The target is the heterocyst frequency control protein PatD from Oscillatoriales, or possibly one domain of it. The site is a mostly helical surface edged by loops, and the binder is an antibody Fv with a heavy chain (HC) and a light chain (LC), each numbered sequentially. All structures and binding outcomes here are computed, not measured.

Target sequence: MLTSMLPPEPHQQKYQEFHQALLRLQGAARETAPNRAALLKEASALQQFFQEQILSLSVEELPPELMPWLQSYHTETHKQLRLLAADLSFWQAARQPGTIEQRSAQVRTRLETLISYSETVLG

Starting design: VH: EVQLVESGAEVKKPGSSVKVSCMASGGTFRKYAFSWVRQAPGQGLEWMGGILPKSGLTNYAQKFQGRVTITADASTSTVYMELSSLRSEDTAVYYCARGLATRYSAPFGNNMGVWGQGTTVTVSS VL: QSALTQPASLSGSPGQSITISCSGSSSNIGRYNFVSWYQQHPGKAPKLIIYDVSKRPSGVSDRLSGSKSGTTASLTISGLQAEDEADYYCSSFVDFLTVVFGGGTKLTVL

Co-folded model of the target and the binder:
């Protein structure tokens, strides 16, 4: 039976920073008249942070018993971040009111997925 | 020893809603992911969705998106599943299940180690 | 239509070994190490027998073993006994937050 294992302290802080950045992005996306171009820039910065600070972690830096789970989390979160960037680009390009609402709903759903992933890491 | 006790059988008319409860006893409720899984007569298992009670976060299978709502009440250690706009094909046994650990059998409990005995919901006119 | 394909039925004789396959894709079984197997006797709730591809919960016999290769997971039951007669389901993820089950395999012990 596995007890909950937290990542090492330095890596835990990076996962926490990523989670907080997701929450900030979600809050900005929920505003009455969100700045879609600024959201795309924020999402790109967040993807870069994930690549540079989380995906760069080595097997020596991660708990061995958590490695299969963490590797799966890394792979799927990286994929979802690329999809988020696409969703935001479609939202920024949308001109018709029905399409704008459809694209904003996709962005909200994507962010909820990413936040759900990050919640499972933080435990 | 942990047990999941589900609410009793329900008979419902098409178009109505059903809310099934699942009370967890003998363990720490907020540390575990919970899922709802249904099984129509003679058919296989079908995952409906899951919840992380600590955060309240949910995810639902696409087939049920928009009709299912899963909630949790930590004060009573109870998880709920509400299915709306019922049809005859929703006739099934509805199981609640709990994951093995708070962490991370991908996130909503692919590792469902504890199961309720199931709640029969019959939808007929 | 399940994303995971299992044979509908299999049979074996007492004492033999049998293997139940669970075929997925590069987007589920080929990507994640989160394959579980469940045993279900008639009228009973499912019971978890294998998780994380090959791990057994406490109290599950070592006659039951799990593995995967590429996009296919396998459950092997050695030394078949009458109580192994049941329905068997594999499960995995399709997008990390969404669980799917295979269609199930009815195992008969003759």
């Amino acid at each position: 039976m596995l007890t909950s294992m937290l990542p090492p302290e330095p890596h835990q802080q990076k996962y926490q920073e990523f989670h907080q950045a997701l929450l900030r992005l979600q809050g900005a996306a929920r505003e009455t008249a969100p700045n879609r171009a600024a959201l795309l820039k924020e999402a790109s910065a967040l993807q870069q942070f994930f690549q540079e600070q989380i995906l760069s972690l080595s097997v020596e830096e991660l708990p061995p018993e958590l490695m299969p789970w963490l590797q799966s989390y890394h792979t799927e979160t990286h994929k979802q971040l690329r999809l988020l960037a696409a969703d935001l680009s479609f939202w920024q390009a949308a001109r018709q009111p029905g399409t704008i609402e459809q694209r904003s709903a996709q962005v909200r759903t994507r962010l909820e997925t990413l936040i759900s992933y990050s919640e499972t890491v933080l435990g | 020893e942990v047990q999941l006790v589900e609410s009793g059988a329900e008979v419902k008319k098409p178009g109505s809603s059903v809310k099934v409860s699942c009370m967890a006893s003998g363990g720490t409720f907020r540390k575990y992911a919970f899922s709802w899984v249904r099984q129509a007569p003679g058919q296989g298992l079908e995952w409906m969705g899951g919840i992380l009670p600590k955060s309240g976060l949910t995810n639902y299978a696409q087939k049920f998106q928009g009709r299912v709502t899963i909630t949790a009440d930590a004060s009573t250690s109870t998880v709920y599943m509400e299915l709306s706009s019922l049809r005859s094909e929703d006739t099934a046994v509805y199981y609640c299940a709990r994951g093995l650990a708070t962490r991370y059998s991908a996130p909503f409990g692919n590792n469902m180690g504890v199961w309720g005995q199931g709640t029969t919901v019959t939808v007929s006119s | 239509q399940s994303a995971l394909t299992q044979p509908a039925s299999l049979s074996g004789s007492p004492g033999q070994s049998i293997t139940i396959s669970c075929s997925g894709s590069s987007s589920n079984i080929g990507r994640y190490n989160f394959v579980s197997w469940y045993q279900q006797h008639p009228g009973k709730a499912p019971k978890l027998i294998i998780y994380d591809v090959s791990k057994r919960p406490s109290g599950v016999s070592d006659r039951l073993s799990g593995s995967k290769s590429g996009t296919t997971a396998s459950l092997t039951i050695s030394g078949l006994q009458a109580e192994d007669e049941a329905d068997y389901y594999c499960s995995s993820f399709v997008d990390f937050l969404t669980v799917v089950f295979g269609g199930g395999t009815k195992l008969t012990v003759l």

The starting design, which the model cannot place confidently on PatD, is the first lead. Each variant is built on the current lead and compared with it.

Problem: What does LC F34Q do in CDR-L1, where the phenylalanine has no established contacts?

Solution: Predicted affinity is lower, and the edit is dropped. Trading a ring for a polar amide leaves the placement uncertain, so contacts offer no explanation.

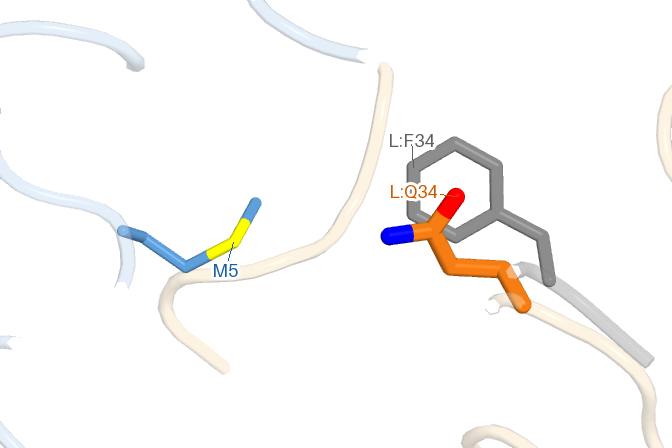
LC F34Q near target M5, with the old binder laid onto the new pose, the old side chain gray, the new one orange and the target blue. Throughout, dashed lines are the polar contacts of just the one model drawn; the discussion ignores those that don't recur across predictions.

Problem: How does HC L57I + LC Y32F + LC F34W fare, at CDR-H2 and CDR-L1 positions with no known partners yet?

Solution: The variant is less likely to bind, by the model. These fairly conservative swaps yield no reliable pose, and the starting design stays.

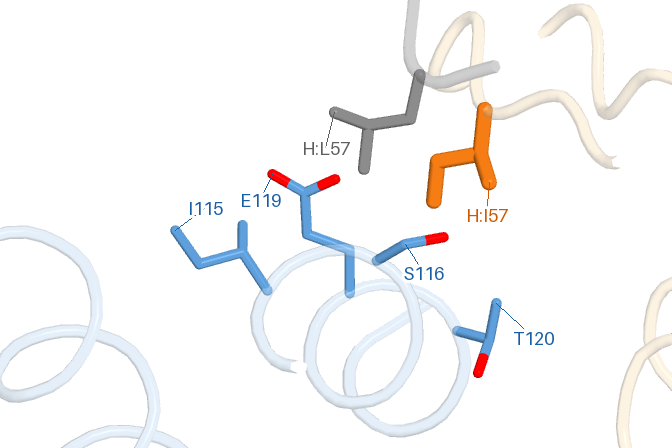
HC L57I with target I115, S116, E119 and T120.

Problem: What follows from HC R103K + LC K55R + LC F96N, in CDR-H3, CDR-L2 and CDR-L3, where contacts are likewise undefined?

Solution: The modelled interaction gets weaker, so none is kept. Two edits preserve positive charge and one removes a ring, but without a settled pose the cause is unclear.

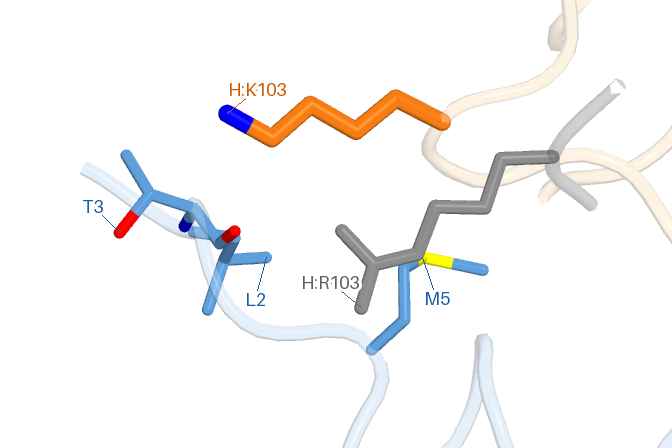
HC R103K near target L2, T3 and M5, with the old binder laid onto the new pose.

Problem: What about HC S55R + HC L100Y + LC F96M, in CDR-H2, CDR-H3 and CDR-L3 of the still unplaced binder?

Solution: Predicted affinity is far higher, and this becomes the current lead. A pose emerges, with HC R55 against target L122 and LC M96 among target W69, S72, Y73, E76 and Y117. Flexible methionine plausibly suits that aromatic-rich patch. HC Y100 makes no lasting contact, and no edit can be credited alone.

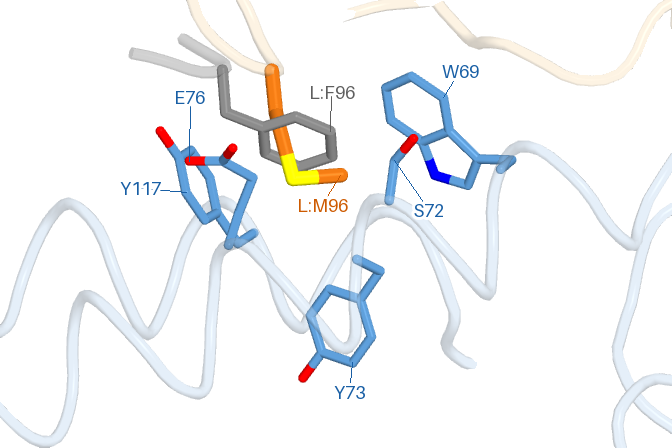
LC F96M with target W69, S72, Y73, E76 and Y117.

Problem: What happens with LC F93Y, which adds a hydroxyl to a CDR-L3 ring lacking steady target contact?

Solution: The edit is predicted to stabilize the complex and is carried forward. The tyrosine also stays off the target, but HC R103 now meets target Y15 and HC Y104 meets target M67. The effect may be indirect, through the seating of CDR-H3.

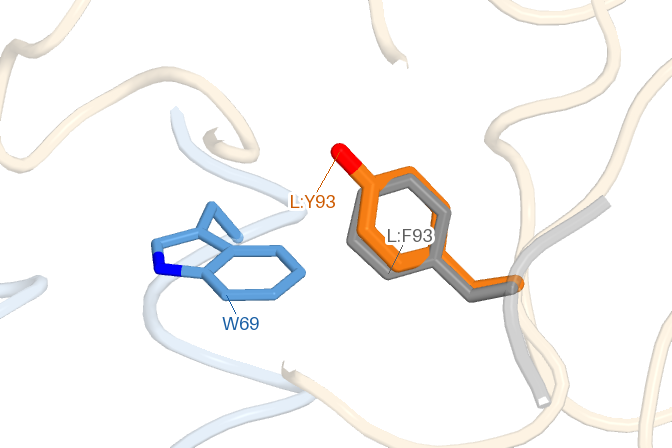
LC F93Y with target W69.

Problem: In CDR-H3, HC S105 grazes target W69, while LC Y93 has no steady partner. What does HC S105E + LC Y93L do?

Solution: The modelled interaction gets stronger, and both edits join the current lead. HC E105 still only brushes W69, whereas LC L93 rests against it. A branched aliphatic side chain may fit beside this tryptophan better than either ring, though the glutamate could also contribute.

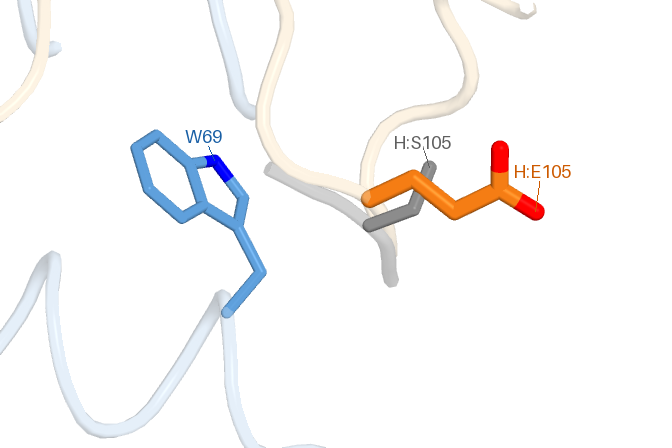
HC S105E with target W69.

Problem: LC R31 forms a salt bridge with target E76, close to the like charge of target K79, and LC Y32 leans on E76. How does LC R31Y + LC Y32P fare?

Solution: Predicted affinity is much lower, and the current lead stands. LC Y31 touches target S72 and hydrogen-bonds to E76, while LC P32 scarcely reaches S72. The binder shifts, gaining contacts with target P68 and Y117 but losing heavy-chain hydrogen bonds to target V121 and G123. The lost charge pair and a proline-constrained loop are both plausible causes.

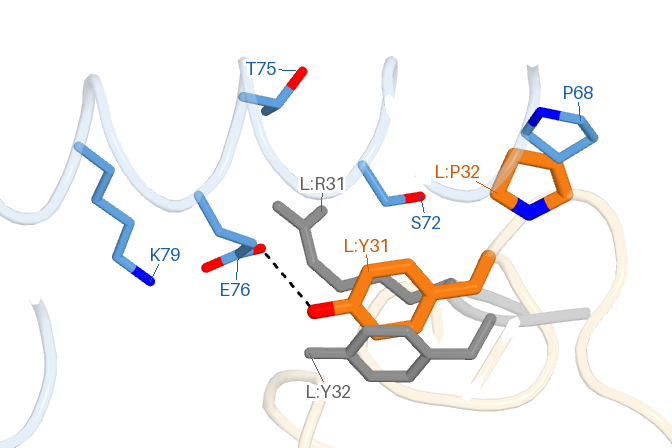
LC R31Y + LC Y32P with target P68, S72, T75, E76 and K79.

Problem: HC K54 hydrogen-bonds to the backbone of target G123, LC F34 lies against target P68 and W69, and LC D95 skims target Y117. What comes of HC K54T + LC F34Y + LC D95E?

Solution: The variant is far less likely to bind, by the model, and is discarded. No dependable pose remains. Threonine may be too short to reach G123, and the added hydroxyl may suit the nonpolar patch poorly.

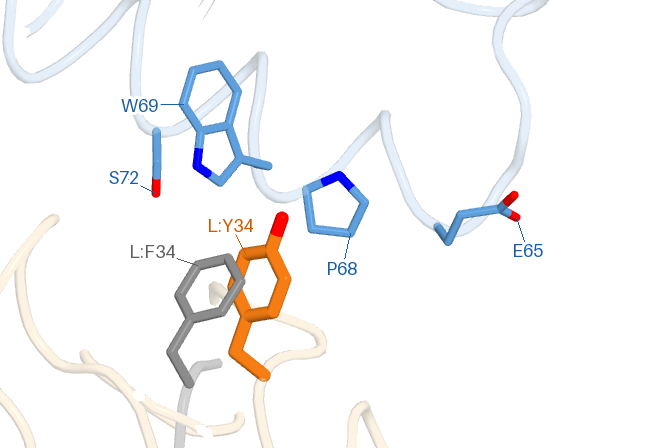
LC F34Y with target E65, P68, W69 and S72.

Problem: HC R55 touches target E119 and L122 and hydrogen-bonds to G123, HC E105 brushes target W69, and LC M96 sits in the aromatic patch. What does reverting them, HC R55S + HC E105S + LC M96F, do?

Solution: It is predicted to destabilize the complex greatly, so the earlier edits stay. The pose shifts and CDR-H3 rearranges its contacts around W69. LC F96 touches the same residues as methionine and HC S105 still grazes W69, but HC S55 only skims target E112. That suggests the lost reach of arginine matters, without isolating it.

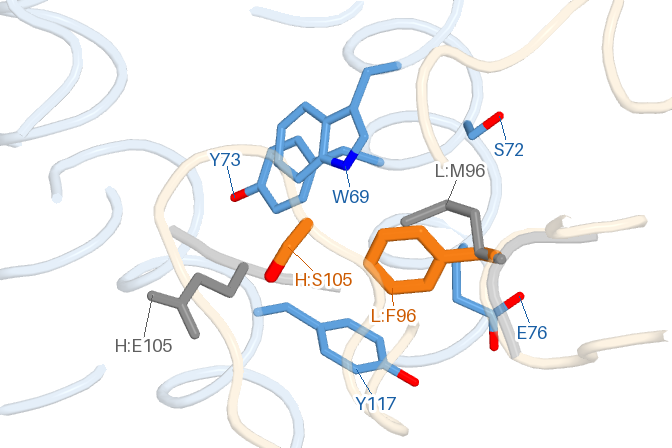
LC M96F + HC E105S with target W69, S72, Y73, E76 and Y117, the old binder laid onto the new pose.

Problem: Neither HC T28 in CDR-H1 nor HC N110 in CDR-H3 holds a steady target contact. What is the effect of HC T28S + HC N110I?

Solution: Predicted affinity is about the same, and the current lead is retained. Both new residues stay off the target. Among other small adjustments, HC R103 trades its hydrogen bond to the target V121 backbone for bonds to E119 and L122, apparently an even exchange.

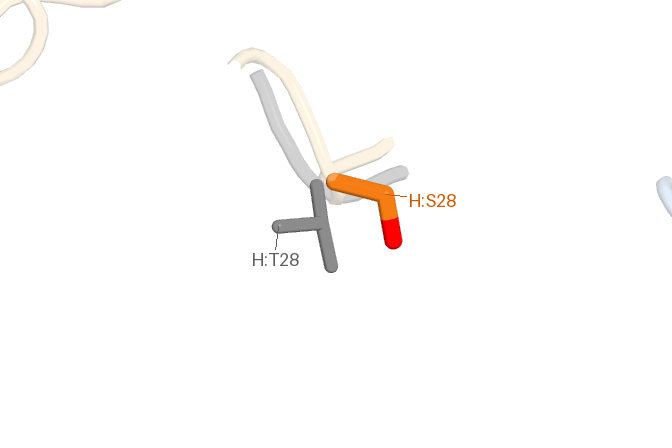
HC T28S, with the old binder laid onto the new pose and no target residue close enough to draw.

Problem: HC N111 in CDR-H3 also lacks a steady partner. How does HC T28S + HC N111A compare?

Solution: The modelled interaction gets much weaker, the pose becomes uncertain, and the variant is rejected. Since T28S was tolerated alongside N110I, N111A is the likelier cause. Target contacts do not explain this, but the asparagine may support the loop's shape.

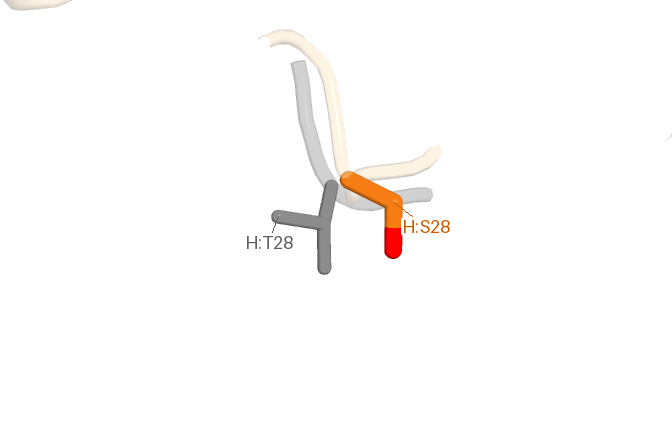
HC T28S laid onto the earlier design's pose, with no target residue close enough to draw.

Problem: HC T102 in CDR-H3 lightly touches target T120. What does HC T102S do?

Solution: The modelled interaction is essentially unchanged, and the edit is not adopted. Serine makes the same glancing contact, so the threonine methyl probably adds little.

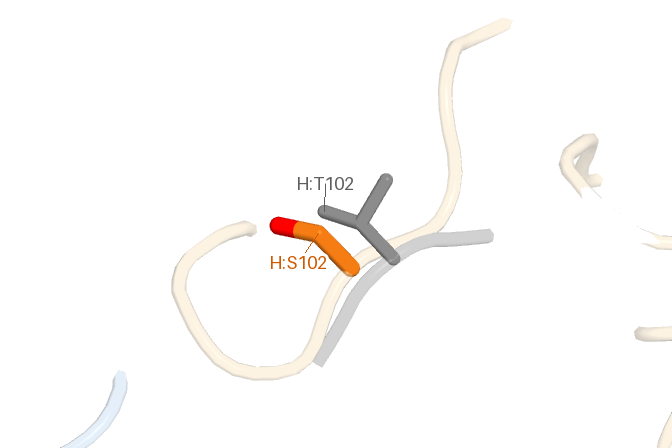
HC T102S, with no target residue close enough to draw.

Problem: HC K54 bonds to target G123, HC Y104 nestles among target L6, P7, M67 and L70, and LC F34 covers target P68 and W69. What about HC K54L + HC Y104R + LC F34L?

Solution: Predicted affinity falls sharply, leaving the current lead in place. The model no longer settles on a pose. The edits remove a hydrogen-bond donor, put charge into a hydrophobic patch and take away a ring, any of which could be costly.

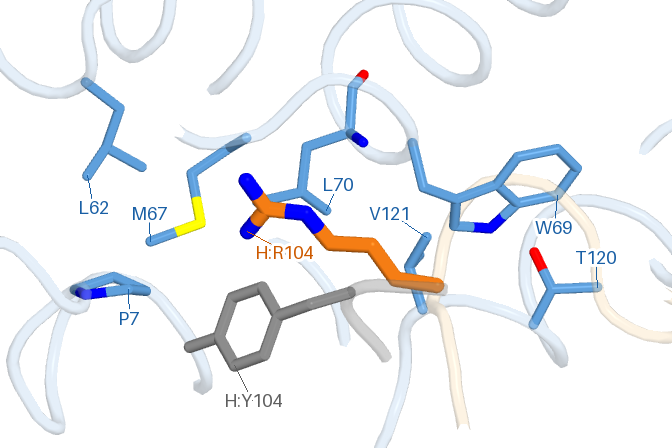
HC Y104R laid onto the earlier design's pose, with target P7, M67, W69, L70 and V121.

Problem: HC P107 in CDR-H3 presses on target W69 and T120, and LC R31 pairs with target E76. How does HC P107G + LC R31M fare?

Solution: By the model, binding is much less likely, with no trustworthy pose, and neither edit is kept. Glycine probably loosens the loop and gives up packing, while methionine cannot form the salt bridge.

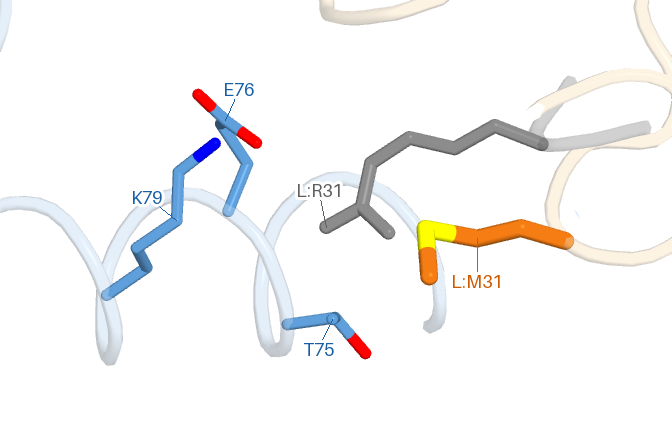
LC R31M with target T75, E76 and K79.

Problem: HC P107, LC F34 and LC M96 all contact target W69. What results from HC P107R + LC F34D + LC M96Y?

Solution: The trio is predicted to destabilize the complex severely and is set aside. The placement is lost, perhaps because charged groups suit the tryptophan's nonpolar surroundings poorly, or because tyrosine crowds the space methionine filled.

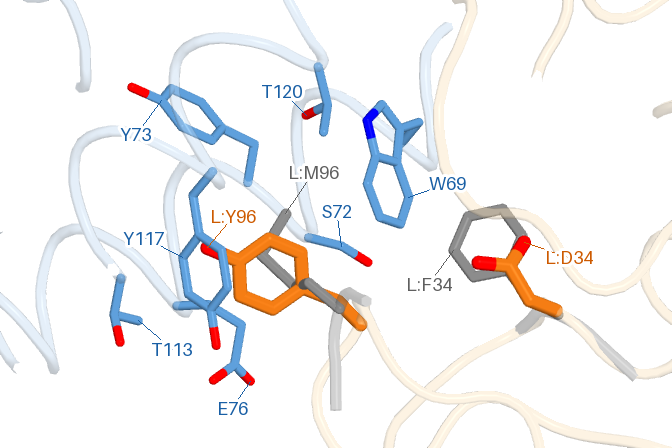
LC M96Y + LC F34D laid onto the earlier design's pose, with target W69, S72, Y73, E76 and Y117.

Problem: HC R55 engages target E119, L122 and G123, HC L57 rests on target S116, and HC E105 grazes target W69. What does HC R55M + HC L57R + HC E105D do?

Solution: The modelled interaction gets far weaker, and the current lead holds. Again there is no reliable pose. Methionine has length but cannot donate arginine's hydrogen bond, a possible cause that the accompanying edits leave unproven.

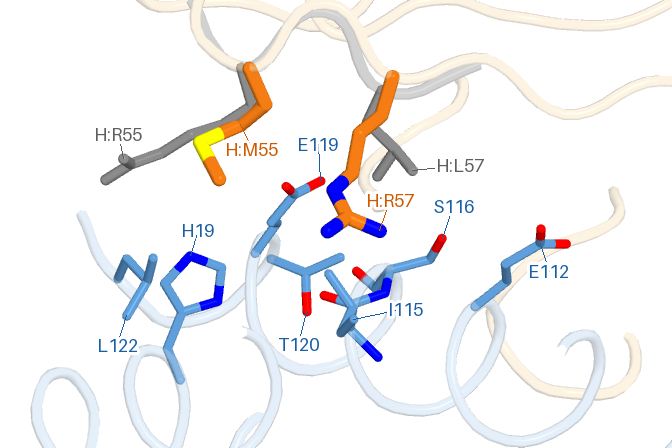
HC R55M + HC L57R laid onto the earlier design's pose, with target I115, S116, E119, T120 and L122.

The best design overall carries HC S55R + HC L100Y + HC S105E + LC F93L + LC F96M. Its predicted affinity is far higher than that of the start, and its modelled interface is moderately confident.

Final design: VH: EVQLVESGAEVKKPGSSVKVSCMASGGTFRKYAFSWVRQAPGQGLEWMGGILPKRGLTNYAQKFQGRVTITADASTSTVYMELSSLRSEDTAVYYCARGYATRYEAPFGNNMGVWGQGTTVTVSS VL: QSALTQPASLSGSPGQSITISCSGSSSNIGRYNFVSWYQQHPGKAPKLIIYDVSKRPSGVSDRLSGSKSGTTASLTISGLQAEDEADYYCSSLVDMLTVVFGGGTKLTVL

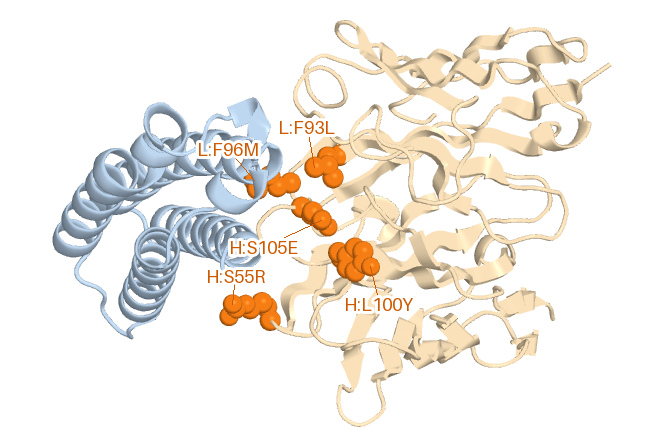
The whole final complex, with the target pale blue, the binder pale orange and side chains that differ from the start as orange spheres.

The predictions favor a nonpolar surround for target W69, supplied by HC A106 and P107 and LC F34, L93 and M96. LC M96 and L97 also reach target Y117, and the ring of HC Y104 covers target L6, P7, M67 and L70.

Around that core, they favor long, positively charged hydrogen-bond donors: HC K54 and R55 for the target G123 backbone, HC R103 for the V121 backbone, and LC R31 for a salt bridge with target E76. LC Y32 and HC L57 add packing on target E76 and S116.

The predictions argue against putting charges into the hydrophobic patches, shortening or neutralizing those donors, and replacing HC P107 or N111, although this evidence comes from combined edits. Small changes at HC 28, 102 and 110 appear tolerated.